# Shaping an antibody interface against a Streptomyces I36 protein

The target is a Streptomyces protein of peptidase inhibitor family I36, and the sequence shown may be just one domain of it. The site is a patch of strands and loops where exposed aromatic and aliphatic side chains lie among charged and polar ones.

Target sequence: MGTTAHAAQSAQSAQSAQSVQSVQGEPTVRIMAGSCSSGNFCMFDLVNYNAGSTTSTNLWRDIVHDDDNFAGNHWRDGNGNLTTQVMDNRTSSVKNESGCRVYLWSNPGYSGENIAYSDGSWDPDLGARPFVGDNAASSADFSC

The binder is an antibody Fv with chains VH and VL, and it starts as: VH: EVQLVESGGGLVQPGGSLRLSCAASGFTDSSSVTHWVRQAPGKGLEWVAAINHNGGSTYYADSVKGRFTISADTSKNTAYLQMNSLRAEDTAVYYCSRYYLPENQRVWGQGTLVTVSS VL: DIQMTQSPSSLSASVGDRVTITCRASQDIFYNLAWYQQKPGKAPKLLIYSADRLQSGVPSRFSGSRSGTDFTLTISSLQPEDFATYYCQQSFNSPLTFGQGTKVEIK

Numbering is sequential along each chain. Residues marked VH or VL are the binder's, and all others are the target's. Every structure and binding effect here is a computed prediction, not a laboratory finding. Each step mutates the incumbent, the best design so far, and is judged against it.

## 1. VL N32S

Is VL N32S likely to strengthen binding? No, it probably weakens it. VL Asn32, in CDR-L1, rests against target Ile115 and hydrogen-bonds to the backbone of Ala116. With serine, the model cannot place the binder reliably. The shorter side chain may fail to reach that strand, and asparagine stays.

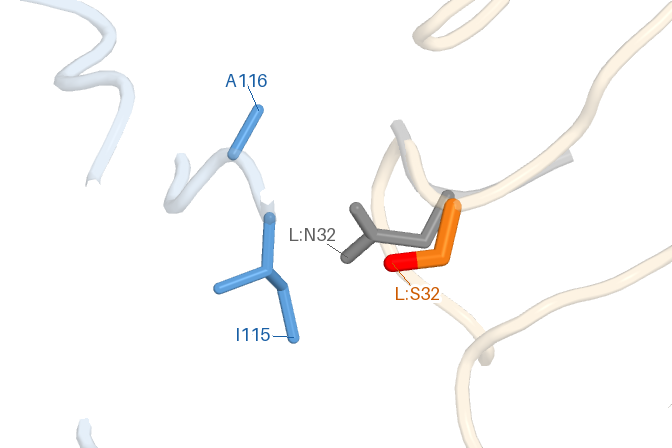
VL N32S near target Ile115 and Ala116, with the old side chain gray, the new one orange and target residues blue. Each close-up shows one of several predicted models, with close polar atoms joined by dashes; the description keeps to bonds found in a majority of the models.

## 2. VH S32T

Does VH S32T make the binder less effective? No, it is predicted to be about equally effective. VH Ser32, in CDR-H1, only grazes target Ser106 and Glu113. Threonine packs against Ser106 and hydrogen-bonds to it, while VH Asn52 gains a bond to the Val132 backbone. The extra contacts bring no clear benefit, so the incumbent stands.

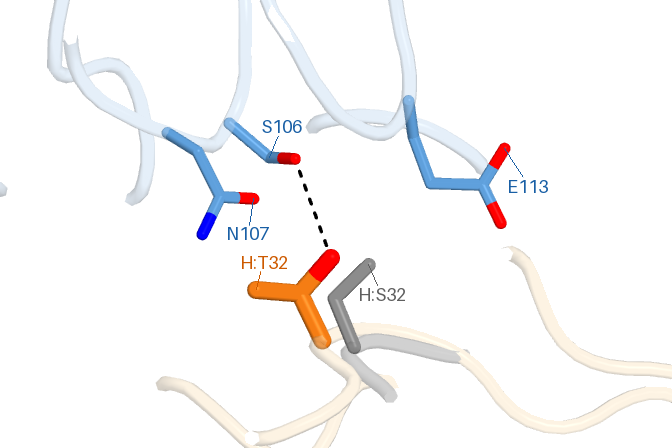
VH S32T beside target Ser106, Asn107 and Glu113.

## 3. VL L96F

Does VL L96F weaken or strengthen the grip on the target? The prediction is a much weaker grip. VL Leu96, in CDR-L3, lies against target Pro130 and Phe131, and the phenylalanine variant has no dependable binding pose. Although this surface is nonpolar, a rigid aromatic ring may be too large for the space. The mutation is dropped.

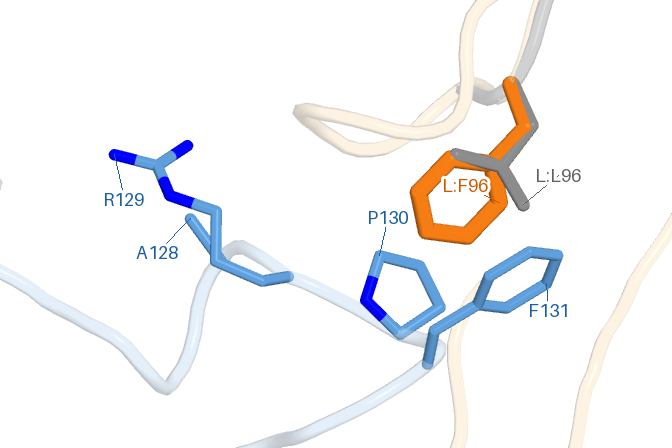
VL L96F, laid onto the earlier design's pose, with target Ala128, Arg129, Pro130 and Phe131.

## 4. VH Y99F

Is VH Y99F likely to improve binding? No, it is probably neutral. Both rings sit against target Gly112 from CDR-H3, although VH Val33 loses its contact with Glu113 in the variant. The tyrosine hydroxyl seems to contribute little, but removing it gains nothing, and the incumbent remains.

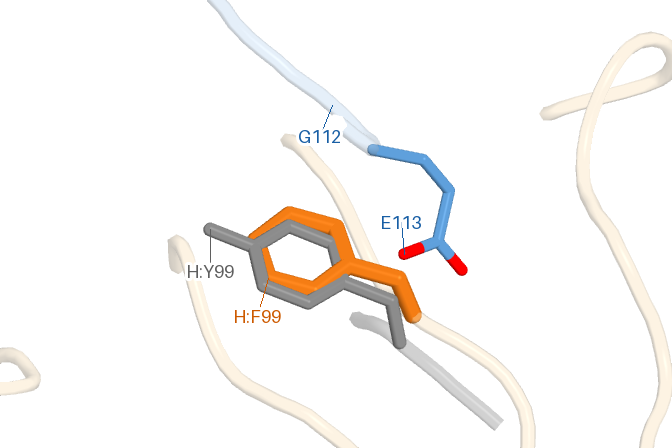
VH Y99F next to target Gly112 and Glu113.

## 5. VL N93Q

Does VL N93Q make the binder worse at holding the target? No, the two are computed to be about equal. VL Asn93, in CDR-L3, hydrogen-bonds to target Arg129, and glutamine does the same. The flexible arginine can presumably meet an amide of either length. The mutation is not kept.

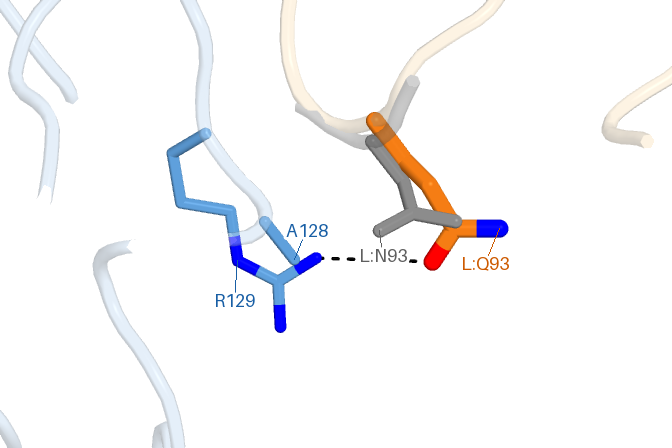
VL N93Q with target Ala128 and Arg129.

## 6. VL S91W + N93S

Does VL S91W + N93S loosen or tighten the grip? Neither: the predicted grip is essentially unchanged. In CDR-L3, VL Trp91 contacts target Phe131 as the serine did, while VL Ser93 gives up the hydrogen bond to Arg129 and merely brushes it and Ala128. VH Val33 also loses contact with Glu113, and VL Ser94 with Pro130. Gains and losses could be cancelling, but this pair cannot separate them, and it is set aside.

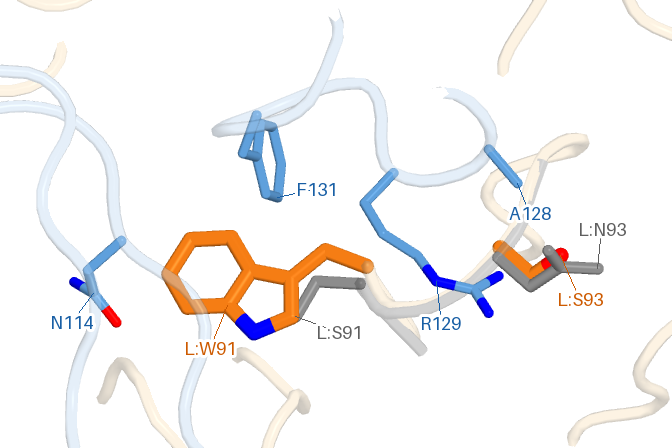
VL S91W + N93S with target Asn114, Ala128, Arg129 and Phe131.

## 7. VL N32D + L96V

Is VL N32D + L96V likely to strengthen binding? No, it probably weakens it greatly, and no trustworthy pose emerges. Aspartate lacks the amide NH₂ with which VL Asn32 may bond to the target's Ala116 backbone, and it puts a charge beside Ile115. Valine might fit Pro130 and Phe131 less well than VL Leu96 does. Either mutation could be responsible, and both are discarded.

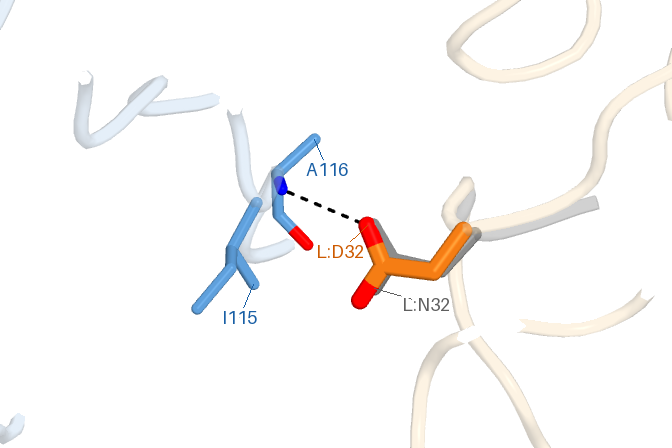
VL N32D beside target Ile115 and Ala116.

## 8. VH S32N

Does VH S32N leave the binder less effective? No, it is expected to perform about the same. Where VH Ser32 scarcely reaches target Ser106 and Glu113, asparagine hydrogen-bonds to the Ser106 backbone. As with threonine, a new bond here makes little difference, perhaps because it only replaces one to water. Serine stays.

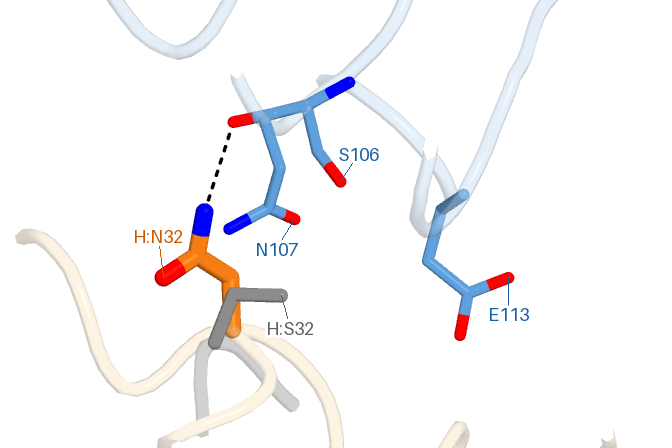
VH S32N near target Ser106, Asn107 and Glu113.

## 9. VL N93S

Does VL N93S alone weaken or strengthen the grip? It is predicted to strengthen it. Serine hydrogen-bonds to target Arg129 just as VL Asn93 does, so the contacts do not explain the gain. The comparison with step 6 suggests that VL Trp91 offsets a benefit there. This variant becomes the incumbent.

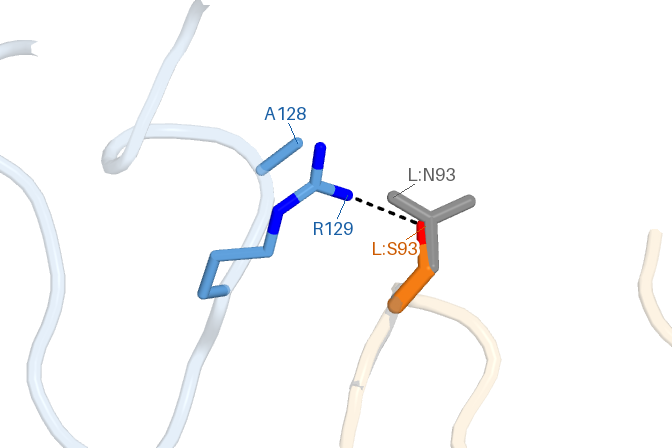
VL N93S with target Ala128 and Arg129.

## 10. VH S32N + VL N32R

Is VH S32N + VL N32R likely to help binding? No, it probably weakens it severely. In the incumbent, VH Ser32 hydrogen-bonds to target Ser106, while VL Asn32 packs against Ile115 and Ala116 and bonds to the latter's backbone. The variant cannot be positioned with confidence. Since VH S32N alone is neutral on the starting design, suspicion falls on the long, charged arginine, which may not fit against the strand. Neither is kept.

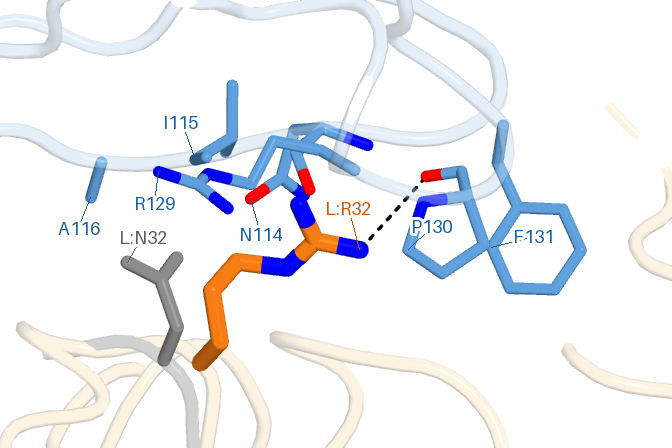
VL N32R with target Asn114, Ile115, Ala116, Arg129, Pro130 and Phe131.

## 11. VL S94A

Does VL S94A reduce the binder's effectiveness? No, predicted binding is much the same. VL Ser94, in CDR-L3, touches target Pro130 and makes a backbone-to-backbone hydrogen bond with Ala128. Alanine keeps the Pro130 contact, though the bond is absent from this model. The hydroxyl appears dispensable, but the incumbent stands.

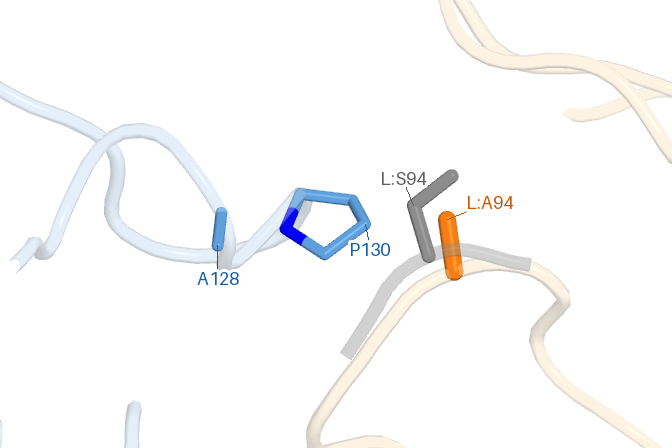
VL S94A beside target Ala128 and Pro130.

## 12. VH Y99I + VL L96P

Does VH Y99I + VL L96P weaken or strengthen the hold? It strengthens the modelled hold. VH Tyr99 touches target Gly112 and Glu113, whereas isoleucine touches only Gly112. VL Pro96 retains leucine's contacts with Pro130 and Phe131. Nearby, VH Asn104 now packs against Ser111 and hydrogen-bonds to the Gly112 backbone, while VH Tyr59 loses its packing against Gly127 and Ala128.

A smaller side chain may let CDR-H3 settle closer, and proline may stiffen CDR-L3 while preserving a nonpolar contact. Neither mutation is tested alone, so the credit belongs to the pair, and both enter the incumbent.

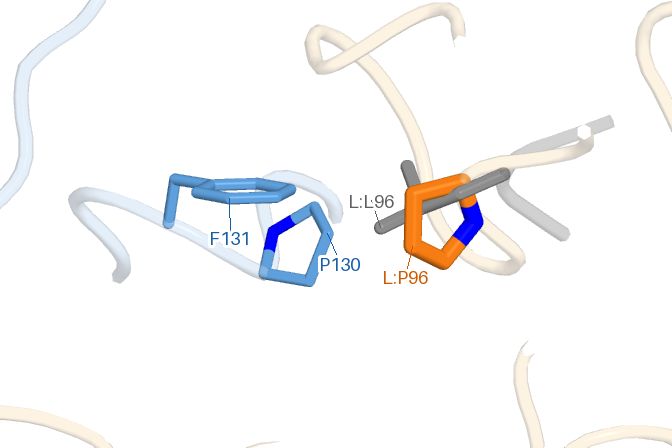
VL L96P against target Pro130 and Phe131.

## 13. VL D52Y

Is VL D52Y likely to strengthen binding? No, it probably weakens it. VL Asp52, in CDR-L2, forms a salt bridge with target Arg101, which tyrosine can only lean against. VL Arg53 trades its hydrogen bond to Tyr103 for a salt bridge with Asp141, and VL Tyr31 gains contact with Ala116. These apparently do not make up for the lost charge pair, so aspartate stays.

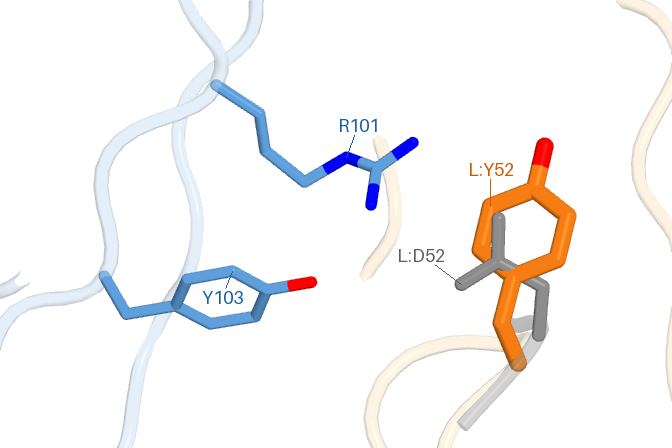
VL D52Y near target Arg101 and Tyr103.

## 14. VL S94A

Does VL S94A make the current incumbent less effective? No, it is again predicted to be about as effective. This time alanine preserves both the backbone bond with target Ala128 and the Pro130 contact, and VH Tyr59 gains a hydrogen bond to the Arg129 backbone. A bond between main chains needs no side-chain hydroxyl, which fits the result. Serine is retained.

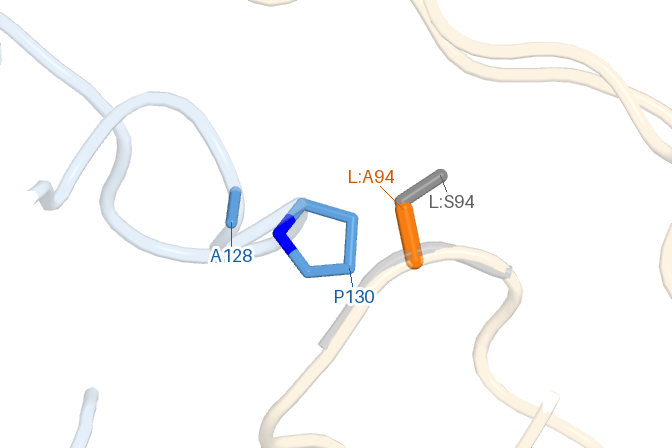
VL S94A with target Ala128 and Pro130.

## 15. VL F30D

Does VL F30D slacken or strengthen the grip? The model says it strengthens it. VL Phe30, in CDR-L1, lies against target Tyr117 and Ser121. Aspartate packs against Tyr117 and Ser118, and it hydrogen-bonds to the Ser118 backbone and to the side chains of Ser118 and Ser121. A carboxylate probably suits this cluster of hydrogen-bond donors better than a ring that cannot satisfy them. The mutation joins the incumbent.

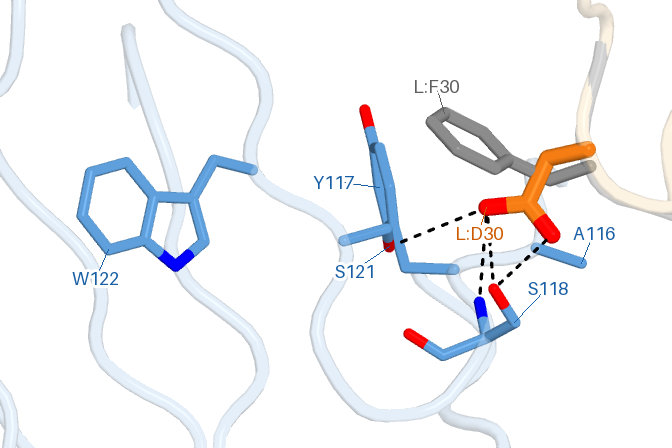
VL F30D with target Ala116, Tyr117, Ser118, Ser121 and Trp122.

## 16. VL S93N

Is VL S93N likely to improve binding? No, it is probably neutral. VL Ser93 now only skims target Ala128, Arg129 and Pro130, and restoring asparagine restores the hydrogen bond to Arg129. The advantage of serine in step 9 does not reappear, so it may depend on the surrounding residues. With no clear gain from reverting, serine stays.

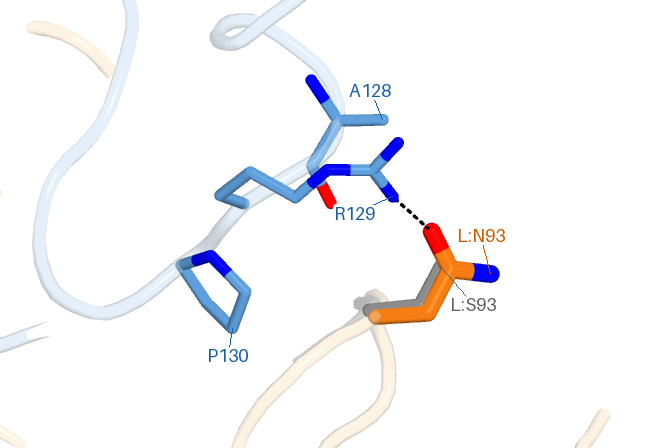
VL S93N near target Ala128, Arg129 and Pro130.

## 17. VH L101S + VL F92W

Does VH L101S + VL F92W render the binder less effective? No, the prediction is about equal. In CDR-H3, VH Leu101 packs against target Asn107 and Ser111, while serine keeps only Asn107 and hydrogen-bonds to it. In CDR-L3, VL Trp92 keeps phenylalanine's contacts with Ile115 and Arg129, reaches Tyr117 and Asp123, and adds a backbone hydrogen bond to Arg129. Elsewhere, VH Asn52 gains a bond to the Val132 backbone and VL Arg53 loses its bond to Tyr103. The changes may offset one another, and the pair is not adopted.

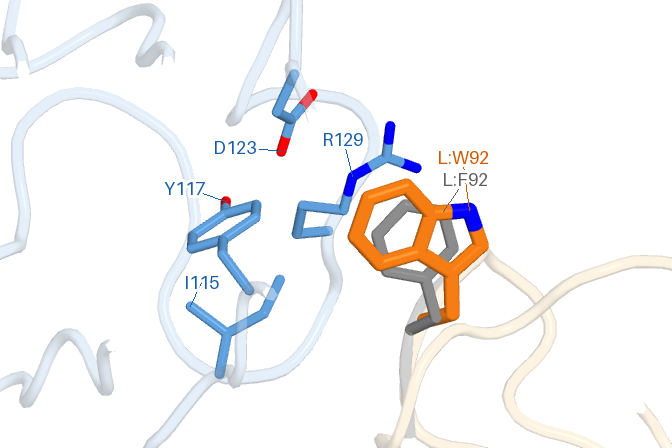
VL F92W with target Ile115, Tyr117, Asp123 and Arg129.

## What the target wants

The best design carries VH Y99I and VL F30D + N93S + L96P. It is predicted to bind far better than the starting design, with a confidently modelled interface.

Final sequence: VH: EVQLVESGGGLVQPGGSLRLSCAASGFTDSSSVTHWVRQAPGKGLEWVAAINHNGGSTYYADSVKGRFTISADTSKNTAYLQMNSLRAEDTAVYYCSRIYLPENQRVWGQGTLVTVSS VL: DIQMTQSPSSLSASVGDRVTITCRASQDIDYNLAWYQQKPGKAPKLLIYSADRLQSGVPSRFSGSRSGTDFTLTISSLQPEDFATYYCQQSFSSPPTFGQGTKVEIK

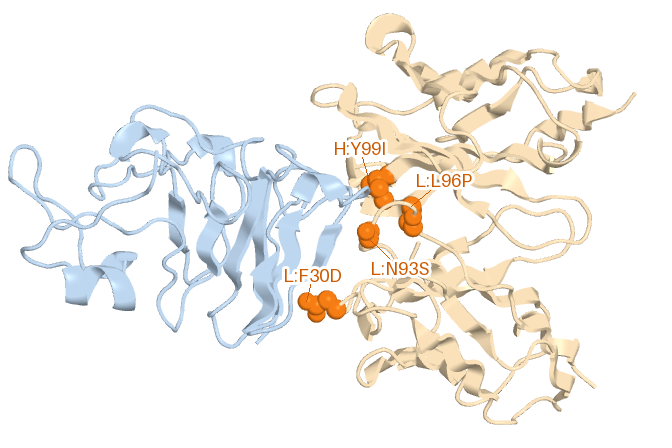
The final complex, with the target pale blue, the binder pale orange and side chains that differ from the start as orange spheres.

The predictions favor matching each patch of the target with its own chemistry. Along Ile115 to Ser121, they favor asparagine at VL 32 to meet the Ala116 backbone and aspartate at VL 30 to accept hydrogen bonds from the serines. Target Arg101 favors the negative charge of VL Asp52. Pro130 and Phe131 take a compact nonpolar residue at VL 96, with proline favored in combination with isoleucine at VH 99, which lies against Gly112.

Other modelled supports are never mutated, so their importance is untested. They include the salt bridge from VH Arg106 to target Glu113, VH His35 against Phe131, VH Tyr59 against Arg129 and Pro130, and VL Tyr49, Ser50 and Arg53 over Tyr103, Trp105 and Asn114. VH 32, VL 93 and VL 94 tolerate the modest substitutions tried, with serine at VL 93 ahead in only one setting.

The predictions argue against phenylalanine at VL 96, against trading the VL Asp52 charge for a ring, and against replacing VL Asn32, since every variant that does so fares worse. They also caution against chasing contacts, because an added hydrogen bond often leaves predicted binding where it was.